Antibody mutations at a helix and loop site on SixA

A lone cysteine marks a loop at one edge of the site studied here, on the phosphohistidine phosphatase SixA from Endozoicomonadaceae. The rest is a second loop and a helical surface bearing both arginines and acidic residues. The binder is an antibody Fv. All structures and effects come from calculation and scoring of the interface, with no experimental measurement.

Target sequence: MKLIIMRHGEASGSSASDFDRTLTATGRREVATTASKLVESIQIDRVIASPYLRARQTGQIVADEQGCSMTLLESLTPDGQPLTVIEQLPASGVVLLASHMPIVGQLSGLLCDGSTRGGPGFSTAHALILEMDFPAAGLASIVGWVTPH

Starting antibody: VH: EVQLQESGPSLVKPSQTLSLTCSVTGDSYMRRARSWIRKFPGNKLEYMGYIDKNNDTYYHPSLKSRISITRDTSKNQHYLQLSSVTTEDTATYYCANRRLKYWGEGTLVTVSA VL: DIVLTQSPATLSVTPGDSVSLSCRASQSAEVFMHWYQQKSHESPRLLIKYGDIAASGIPSRFSGSGSGTDFTLSINSVETEDFGMYFCQQSLVDHRTFGGGTKLEIK

Predicted complex (target, then binder):
């Protein structure tokens, strides 16, 4: 199994709610760049995104470029619990998660090191590729980063 | 380079089934989701539907009762069947990837008695 | 259905002119709007994706703008090779739709 953990692109600071913040023009460009680089290196079977608009838009751009399906997962929100996310992941295939800091860092740390502490920082539209036999704490190895720069 | 080519009859009688084949060559990821689009006289484009790598399909609601999109991964082909055609189905038919970046050359199909 | 209305239907210009083509959506397409060029006897060519991102290999005279319901394709200093049909297309939902097209023709 391969898991790609991606932080949403740059989002607007002005909105009626945090949930409804959308990608900026810069955010769309950086997401599209990361998505194009992913197409060159990996075939993604499905995208799973946080329902927050900036993450859903990020996930949809990746899914459009890949030509694959996208679904929403409530546990991928900024305050989501990494262990709950792991329990809800598919057991196989190539899956991309479009989500937020801090959960993308916490999930990466949990999968790689068995702890939500000490996971890597994510800049906007940065994607981390992990490899594992199945999703569980401490079972993942880092393959590499795909970034918009 | 990715190349798509439509093939099938250029003339179909009303009430018959229109059957087209799309053949894909090249080194792209075109084998995933594949689409059919048609262009009517007067330059109106219609997205007819797609089939993905899991054989899940999407069809245009107005075509749902008459359309079938299938694929054969061993031949790198996908197929369009449109039943009960009328003269209003006269169009140029294109195959493409789901993202609509790579398009075939198109094939004109005329429905006429 | 997200209905896309393009205007004008025909735009007659001299090479060197700058032009803008409009696409309006019946409901928000957010940023999931794309622009295609189709010349006579050719297949459609992707120009602009996600409202304002040029596709690979597209000349810089082509640009896109807008989000939500109002989108614009701009051609800065039209060249003779630019004459043909232009279509917008939304991908927000699986029920993809196209605009009716704008014909760009020589004056």
């Amino acid at each position: 199994m391969k898991l790609i953990i991606m932080r949403h692109g740059e989002a607007s600071g002005s909105s009626a709610s945090d949930f409804d913040r959308t990608l900026t023009a810069t955010g769309r460009r950086e997401v599209a760049t990361t998505a194009s680089k992913l197409v060159e290196s990996i075939q993604i079977d499905r995208v799973i995104a946080s329902p927050y608009l900036r993450a859903r838009q990020t996930g949809q751009i990746v899914a459009d470029e890949q030509g694959c399906s996208m679904t929403l997962l409530e546990s991928l929100t900024p305050d989501g619990q990494p262990l709950t996310v792991i329990e809800q992941l598919p057991a196989s295939g190539v899956v991309l998660l479009a989500s937020h800091m801090p959960i993308v860092g916490q999930l990466s740390g949990l999968l790689c090191d068995g702890s939500t502490r000490g996971g890597p920082g994510f800049s906007t539209a940065h994607a981390l590729i992990l490899e594992m036999d199945f999703p569980a704490a401490g079972l993942a190895s880092i393959v590499g980063w795909v970034t918009p720069h | 380079e990715v190349q798509l080519q439509e093939s099938g009859p250029s003339l179909v009688k009303p009430s018959q089934t229109l059957s087209l084949t799309c053949s894909v060559t090249g080194d792209s990821y075109m084998r995933r989701a594949r689409s059919w689009i048609r262009k009517f006289p007067g330059n109106k484009l219609e997205y007819m539907g797609y089939i993905d790598k899991n054989n899940d399909t999407y069809y245009h609601p107005s075509l749902k009762s008459r359309i079938s999109i299938t694929r054969d991964t061993s031949k790198n082909q996908h197929y369009l069947q449109l039943s009960s055609v009328t003269t209003e189905d006269t169009a140029t038919y294109y195959c493409a990837n789901r993202r609509l970046k790579y398009w075939g050359e198109g094939t004109l199909v005329t429905v006429s008695a | 259905d997200i209905v896309l209305t393009q205007s004008p239907a025909t735009l007659s210009v001299t090479p060197g002119d700058s032009v803008s083509l409009s696409c309006r959506a019946s409901q928000s397409a957010e940023v999931f709007m794309h622009w295609y060029q189709q010349k006579s006897h050719e297949s459609p060519r992707l120009l602009i994706k996600y409202g304002d991102i040029a596709a690979s290999g597209i000349p810089s005279r082509f640009s896109g703008s807008g989000s939500g319901t109002d989108f614009t394709l701009s051609i800065n200093s039209v060249e003779t090779e630019d004459f043909g049909m232009y279509f917008c297309q939304q991908s927000l939902v699986d029920h993809r739709t196209f605009g009716g097209g704008t014909k760009l023709e020589i004056k």

Numbering is sequential along each chain. Antibody residues are labelled heavy or light, and other numbered residues belong to the target. Each round mutates the reference, meaning the best design so far.

1. Light Ile53Met, in CDR-L2, makes computed binding go down. Isoleucine lies against target Arg28 and Arg29, whereas methionine leaves Arg28 and reaches Ala32. Light Tyr50 also stops packing against Glu65. The compact, branched side chain seems to fit these arginines better.

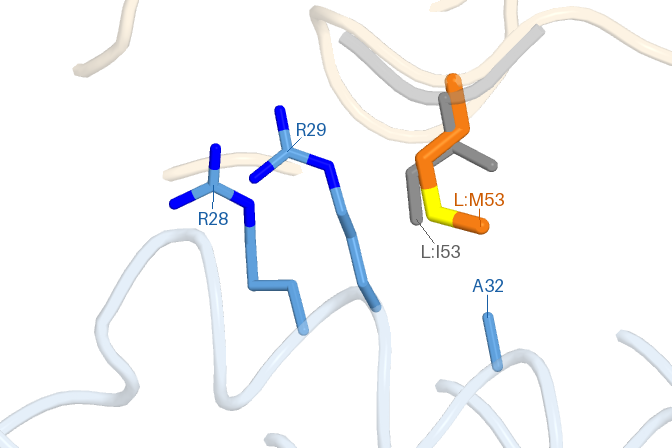
Light Ile53Met beside Arg28, Arg29 and Ala32, with the old side chain gray, the new one orange and target residues blue. Dashes in these pictures mark polar contacts in a single prediction; the description keeps to bonds found in a majority of the models.

2. Heavy Arg99Tyr, light Glu30Gln and light Phe32Leu give a design far inferior by the score, with no reliable placement on the target. The mutations remove the charges that pair with target Glu65 and Arg56, along with a ring resting on Gln57, Gln60 and Ile61. Their individual costs cannot be separated.

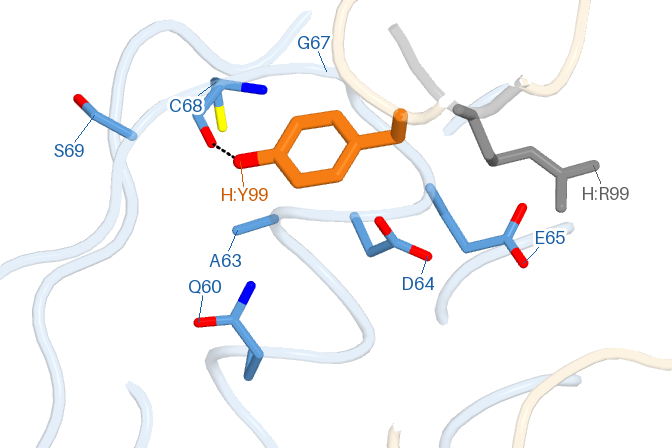
Heavy Arg99Tyr near target Asp64 and Glu65.

3. With light Phe32Ile and light Tyr50Arg, computed binding goes down sharply, and the model again cannot dock the antibody with confidence. Both original rings cover target Ile61, and the tyrosine also hydrogen bonds to Glu65. Removing both may leave this hydrophobic spot without a fitting partner.

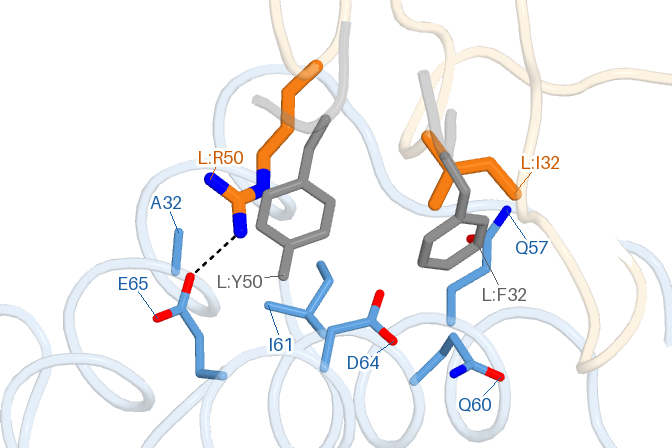
Light Phe32Ile and Tyr50Arg around target Gln60, Ile61 and Glu65.

4. Heavy Lys53Asn, in CDR-H2, is superior by the score. Lysine forms a salt bridge with target Asp45, while asparagine hydrogen bonds to the backbone of Asp45 and Ser69 and rests against Cys68. Heavy Ala33 gains contact with Gly67 too. A short amide, able to donate and accept hydrogen bonds, appears well suited to exposed loop backbone. This design becomes the reference.

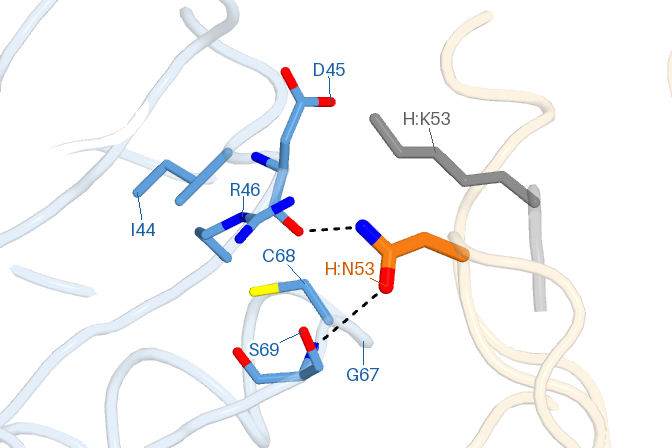
Heavy Lys53Asn among target Asp45, Cys68 and Ser69.

5. Combining heavy Arg99Lys with light Leu92Pro sends computed binding far down. Lysine keeps the salt bridge to target Glu65 but no longer lies against Asp64. Proline, which has no backbone NH, loses the leucine's main-chain hydrogen bond to Gln60 and may distort CDR-L3. Light Glu30 also loses its bond to Gln57. Either mutation could be responsible.

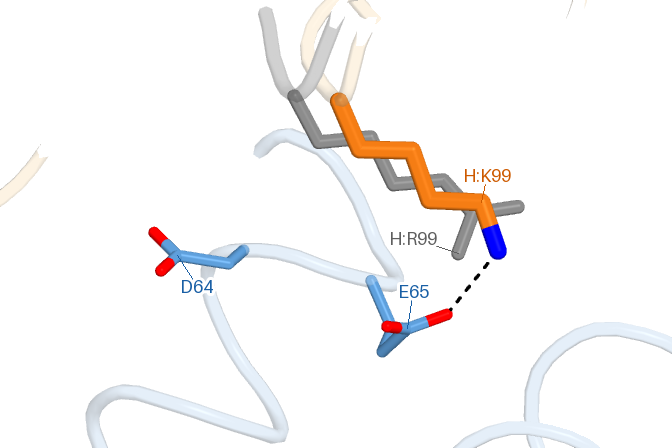
Heavy Arg99Lys beside target Asp64 and Glu65.

6. Heavy Arg98Met, in CDR-H3, leaves the score about level. Methionine retains the packing on target Gly67 but gives up a salt bridge to Asp64 and a hydrogen bond to the Cys68 backbone. Those polar contacts apparently add little net benefit here. The reference keeps its arginine.

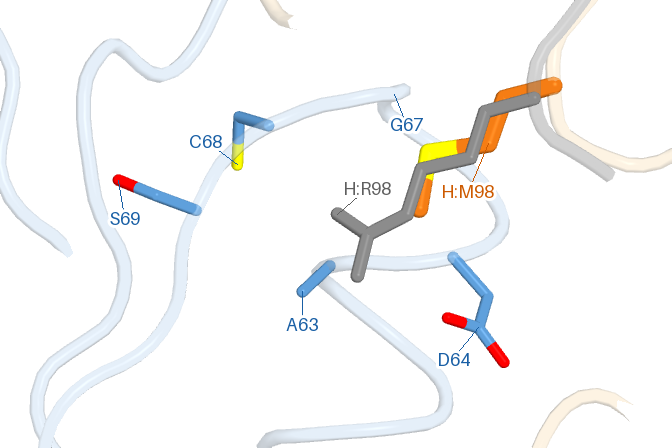
Heavy Arg98Met near target Asp64, Gly67 and Cys68.

7. When heavy Tyr29Lys, heavy Asn54Gln and light Val31Phe enter together, computed binding goes up. The heavy mutations trade hydrogen bonds to the target Ile42 backbone and Ser69 for glancing contacts. In CDR-L1, valine touches only Arg28, but phenylalanine spans Leu23, Arg28, Gln57 and Ile61. This broader, partly hydrophobic packing is a plausible source of the gain, though it is not tested alone. All three mutations are carried forward.

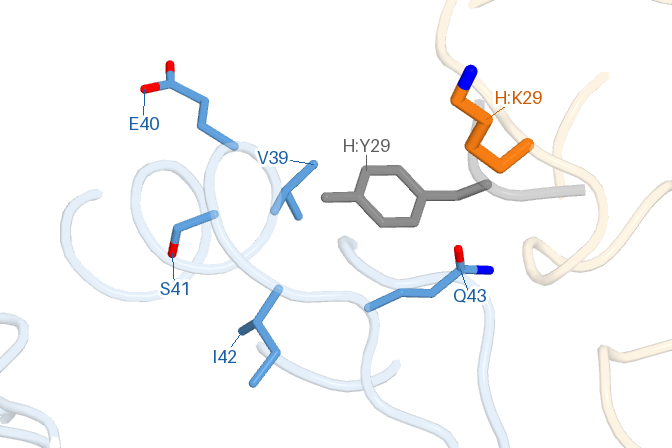
Heavy Tyr29Lys beside target Ile42 and Gln43.

8. Light Glu30Ser, in CDR-L1, proves far inferior by the score. Serine still hydrogen bonds to target Gln57 but cannot replace the salt bridge to Arg56, and light Ile53 slips off Arg28. Since this is the only mutation, the result suggests that the charge pair is an important anchor.

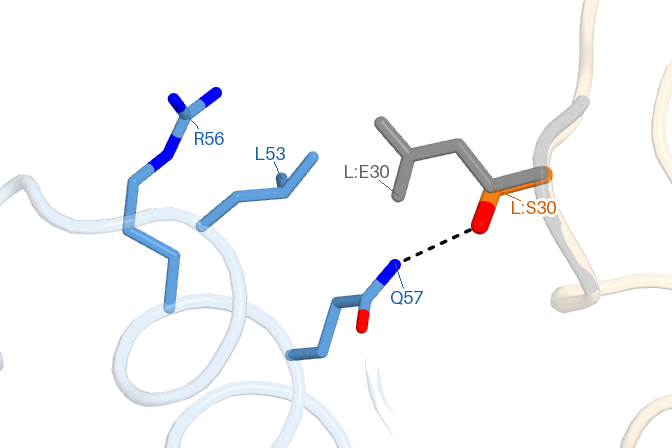
Light Glu30Ser facing target Arg56 and Gln57.

9. Heavy Ala33Pro, heavy Gln54His and light Glu30Tyr bring computed binding down steeply. Proline loses the alanine's packing and backbone hydrogen bond with target Gly67, while histidine gains a bond to the Asp45 backbone. Tyrosine leaves Arg56 and Gln57 to lie on Thr22 and Leu53. The missing salt bridge fits round 8, although proline may add to the cost.

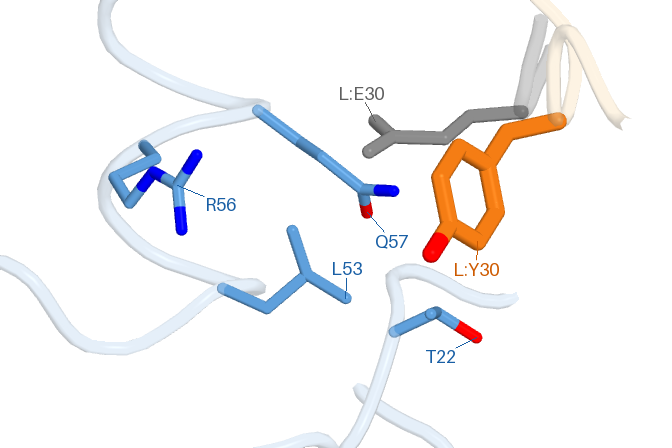
Light Glu30Tyr among target Thr22, Leu53, Arg56 and Gln57.

10. The pair light Glu30Gly and light Phe31Asn is far inferior by the score and yields no dependable model of the complex. Glycine cannot pair with target Arg56, and the small, polar asparagine is a poor substitute for a ring over Leu23 and Ile61. CDR-L1 presumably loses both holds at once.

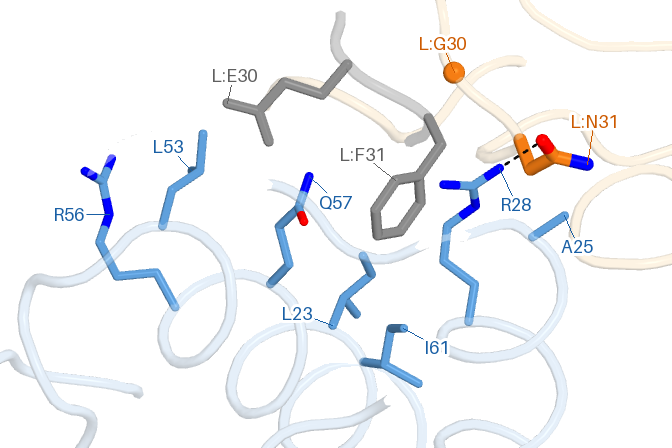
Light Glu30Gly and Phe31Asn near target Leu23, Arg28, Arg56 and Ile61.

11. After heavy Arg32Lys, light Phe31Leu and light Asp52Glu, computed binding is essentially unchanged. Lysine turns marginal contacts into a salt bridge with target Asp45, while glutamate pairs with Arg28 alone, where aspartate also engages Arg29. Leucine touches the same four residues as phenylalanine, suggesting that hydrophobic bulk serves here without a ring. None is adopted.

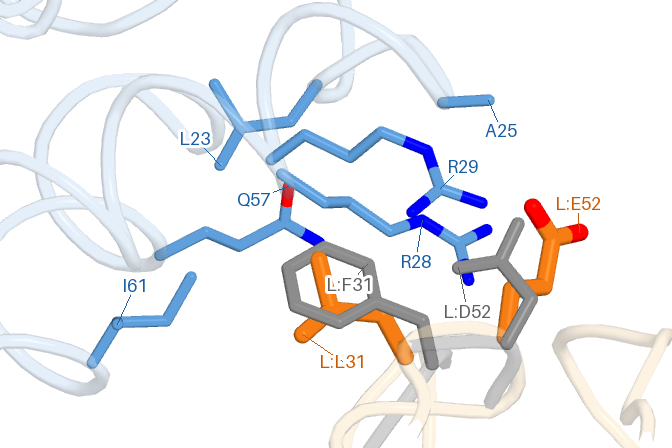
Light Phe31Leu and Asp52Glu near target Leu23, Arg28, Arg29 and Ile61.

12. Heavy Asp52Leu with heavy Arg99Thr gives a design superior by the score. Leucine settles on target Gly67 and Ser69, which aspartate only grazes. Threonine stays against Asp64 and Glu65 without the arginine's salt bridge to the latter. Meanwhile heavy Arg31 gains hydrogen bonds to Gln66 and the backbone of Val39 and Ile42. The heavy chain seems to seat better, though neither mutation can take sole credit. Both join the reference.

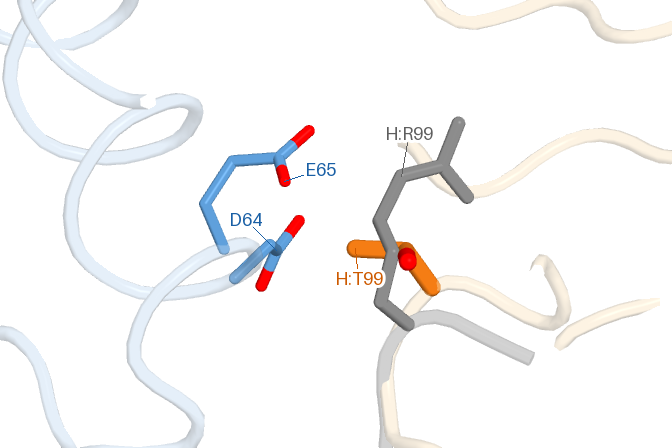
Heavy Arg99Thr beside target Asp64 and Glu65.

13. Light Asp52Phe, in CDR-L2, makes no appreciable difference to computed binding. Salt bridges to target Arg28 and Arg29 give way to packing on both arginines and Ala25. Arginine offers a flat head and an aliphatic stem as well as a charge, so the ring may recover what the acid provides. Aspartate stays.

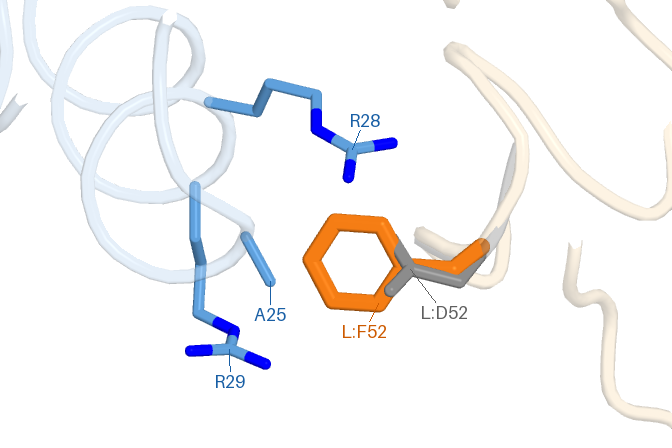
Light Asp52Phe against target Ala25, Arg28 and Arg29.

14. Under heavy Asn53Tyr, heavy Thr99Ile and light Tyr50Lys, computed binding goes down a long way. The new tyrosine turns to target Gln43, giving up the asparagine's side-chain bonds, which in this reference go to the backbone of Gln66 and Gly67. Isoleucine keeps the threonine's contacts. Lysine forms a salt bridge with Glu65 but loses a backbone bond with Arg28. Heavy Arg31 also leaves Gln66, so the harm may have several sources.

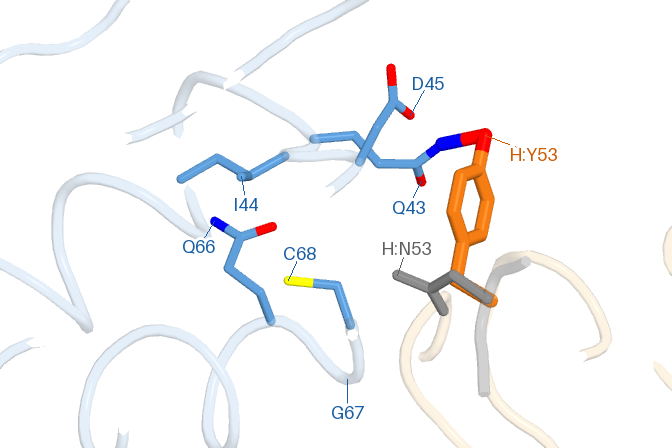
Heavy Asn53Tyr near target Gln43, Gln66 and Gly67.

15. Heavy Arg98Leu plus light Phe31Arg is inferior by the score. Leucine keeps the packing on target Asp64 and Gly67 without the salt bridge, a loss tolerated in round 6. The new arginine abandons Leu23, Gln57 and Ile61 and brings positive charge close to Arg28, making it the likelier cause.

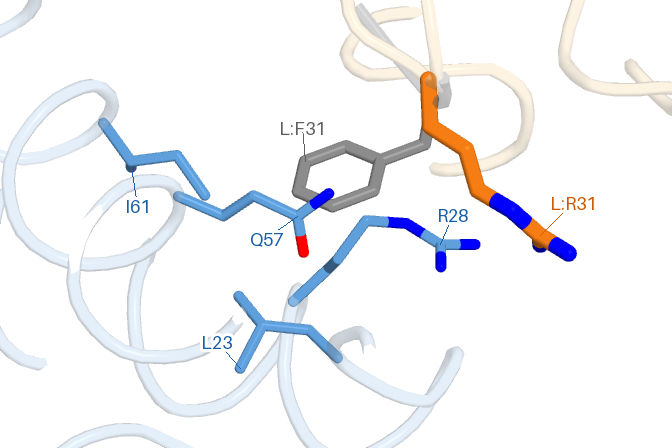
Light Phe31Arg near target Leu23, Arg28 and Ile61.

16. Computed binding goes down with heavy Leu52His, heavy Asn53Tyr and light Ile53Gln. Histidine shifts from target Gly67 to Cys68, tyrosine leaves the Gly67 backbone for Gln43 and Asp45, and glutamine swaps packing on Arg28 for a bond to its backbone. Heavy Arg31 loses its hold on Val39 and Ile42. As in round 14, the bulky tyrosine may displace neighbouring contacts, but it is not isolated.

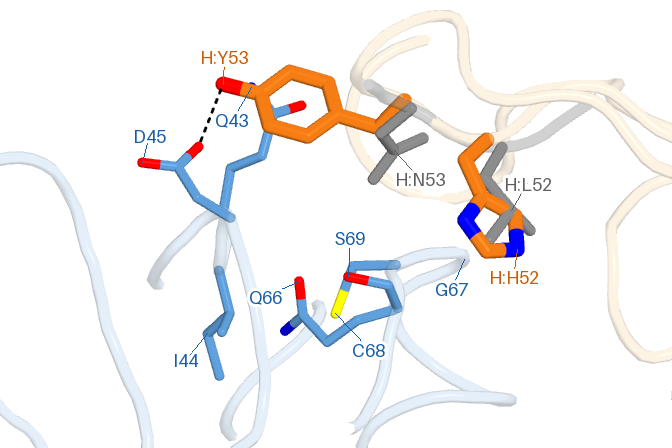
Heavy Leu52His and Asn53Tyr near target Gln43, Asp45, Gly67 and Cys68.

17. Heavy Leu52Asp and light Phe32Leu together are far inferior by the score. The restored aspartate scarcely reaches target Gly67 and Ser69, and heavy Arg31 loses its bonds to Val39 and Ile42. The new leucine merely brushes Gln60, whereas phenylalanine covers Gln57, Gln60 and Ile61. Lost packing on both chains probably contributes.

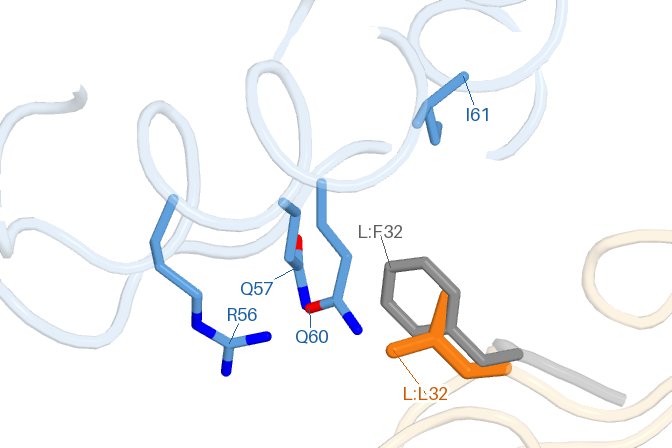
Light Phe32Leu over target Gln57, Gln60 and Ile61.

The best design is the reference from round 12, which is far superior to the start by the score and has a confidently predicted interface. It carries heavy Tyr29Lys, Asp52Leu, Lys53Asn, Asn54Gln and Arg99Thr, together with light Val31Phe.

Final antibody: VH: EVQLQESGPSLVKPSQTLSLTCSVTGDSKMRRARSWIRKFPGNKLEYMGYILNQNDTYYHPSLKSRISITRDTSKNQHYLQLSSVTTEDTATYYCANRTLKYWGEGTLVTVSA VL: DIVLTQSPATLSVTPGDSVSLSCRASQSAEFFMHWYQQKSHESPRLLIKYGDIAASGIPSRFSGSGSGTDFTLSINSVETEDFGMYFCQQSLVDHRTFGGGTKLEIK

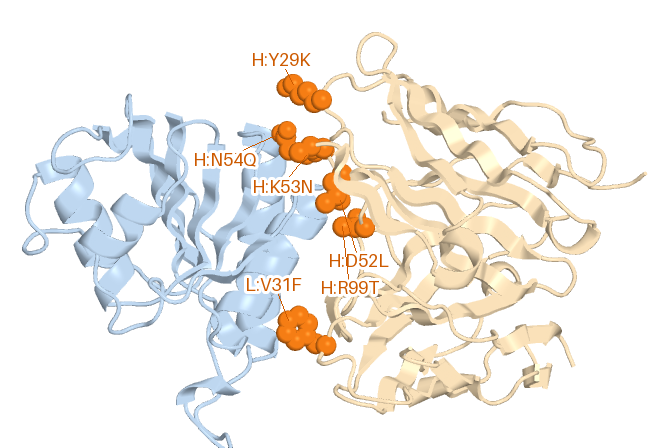
The final complex, with the target pale blue, the antibody pale orange and side chains that differ from the start shown as orange spheres.

On the target's helices, the predictions favor an acid at light 30 to pair with Arg56, a large hydrophobic side chain at light 31 over Leu23 and Ile61, and isoleucine at light 53 against Arg28 and Arg29. They also favor keeping the rings of light Phe32 and Tyr50 on Ile61, although these are only replaced alongside other mutations. Along the target's loops, the preferred arrangement has a short amide at heavy 53 bonding to backbone, leucine at heavy 52 over Gly67, and heavy Arg31 reaching Val39, Ile42 and Gln66.

Salt bridges from light 52, heavy 98 and heavy 99 appear dispensable when packing remains. The predictions weigh most clearly against removing the acid opposite Arg56. On less direct evidence, they also disfavor positive charge at light 31 beside Arg28, tyrosine at heavy 53, and proline at heavy 33 or light 92, where the antibody's backbone can bond to the target.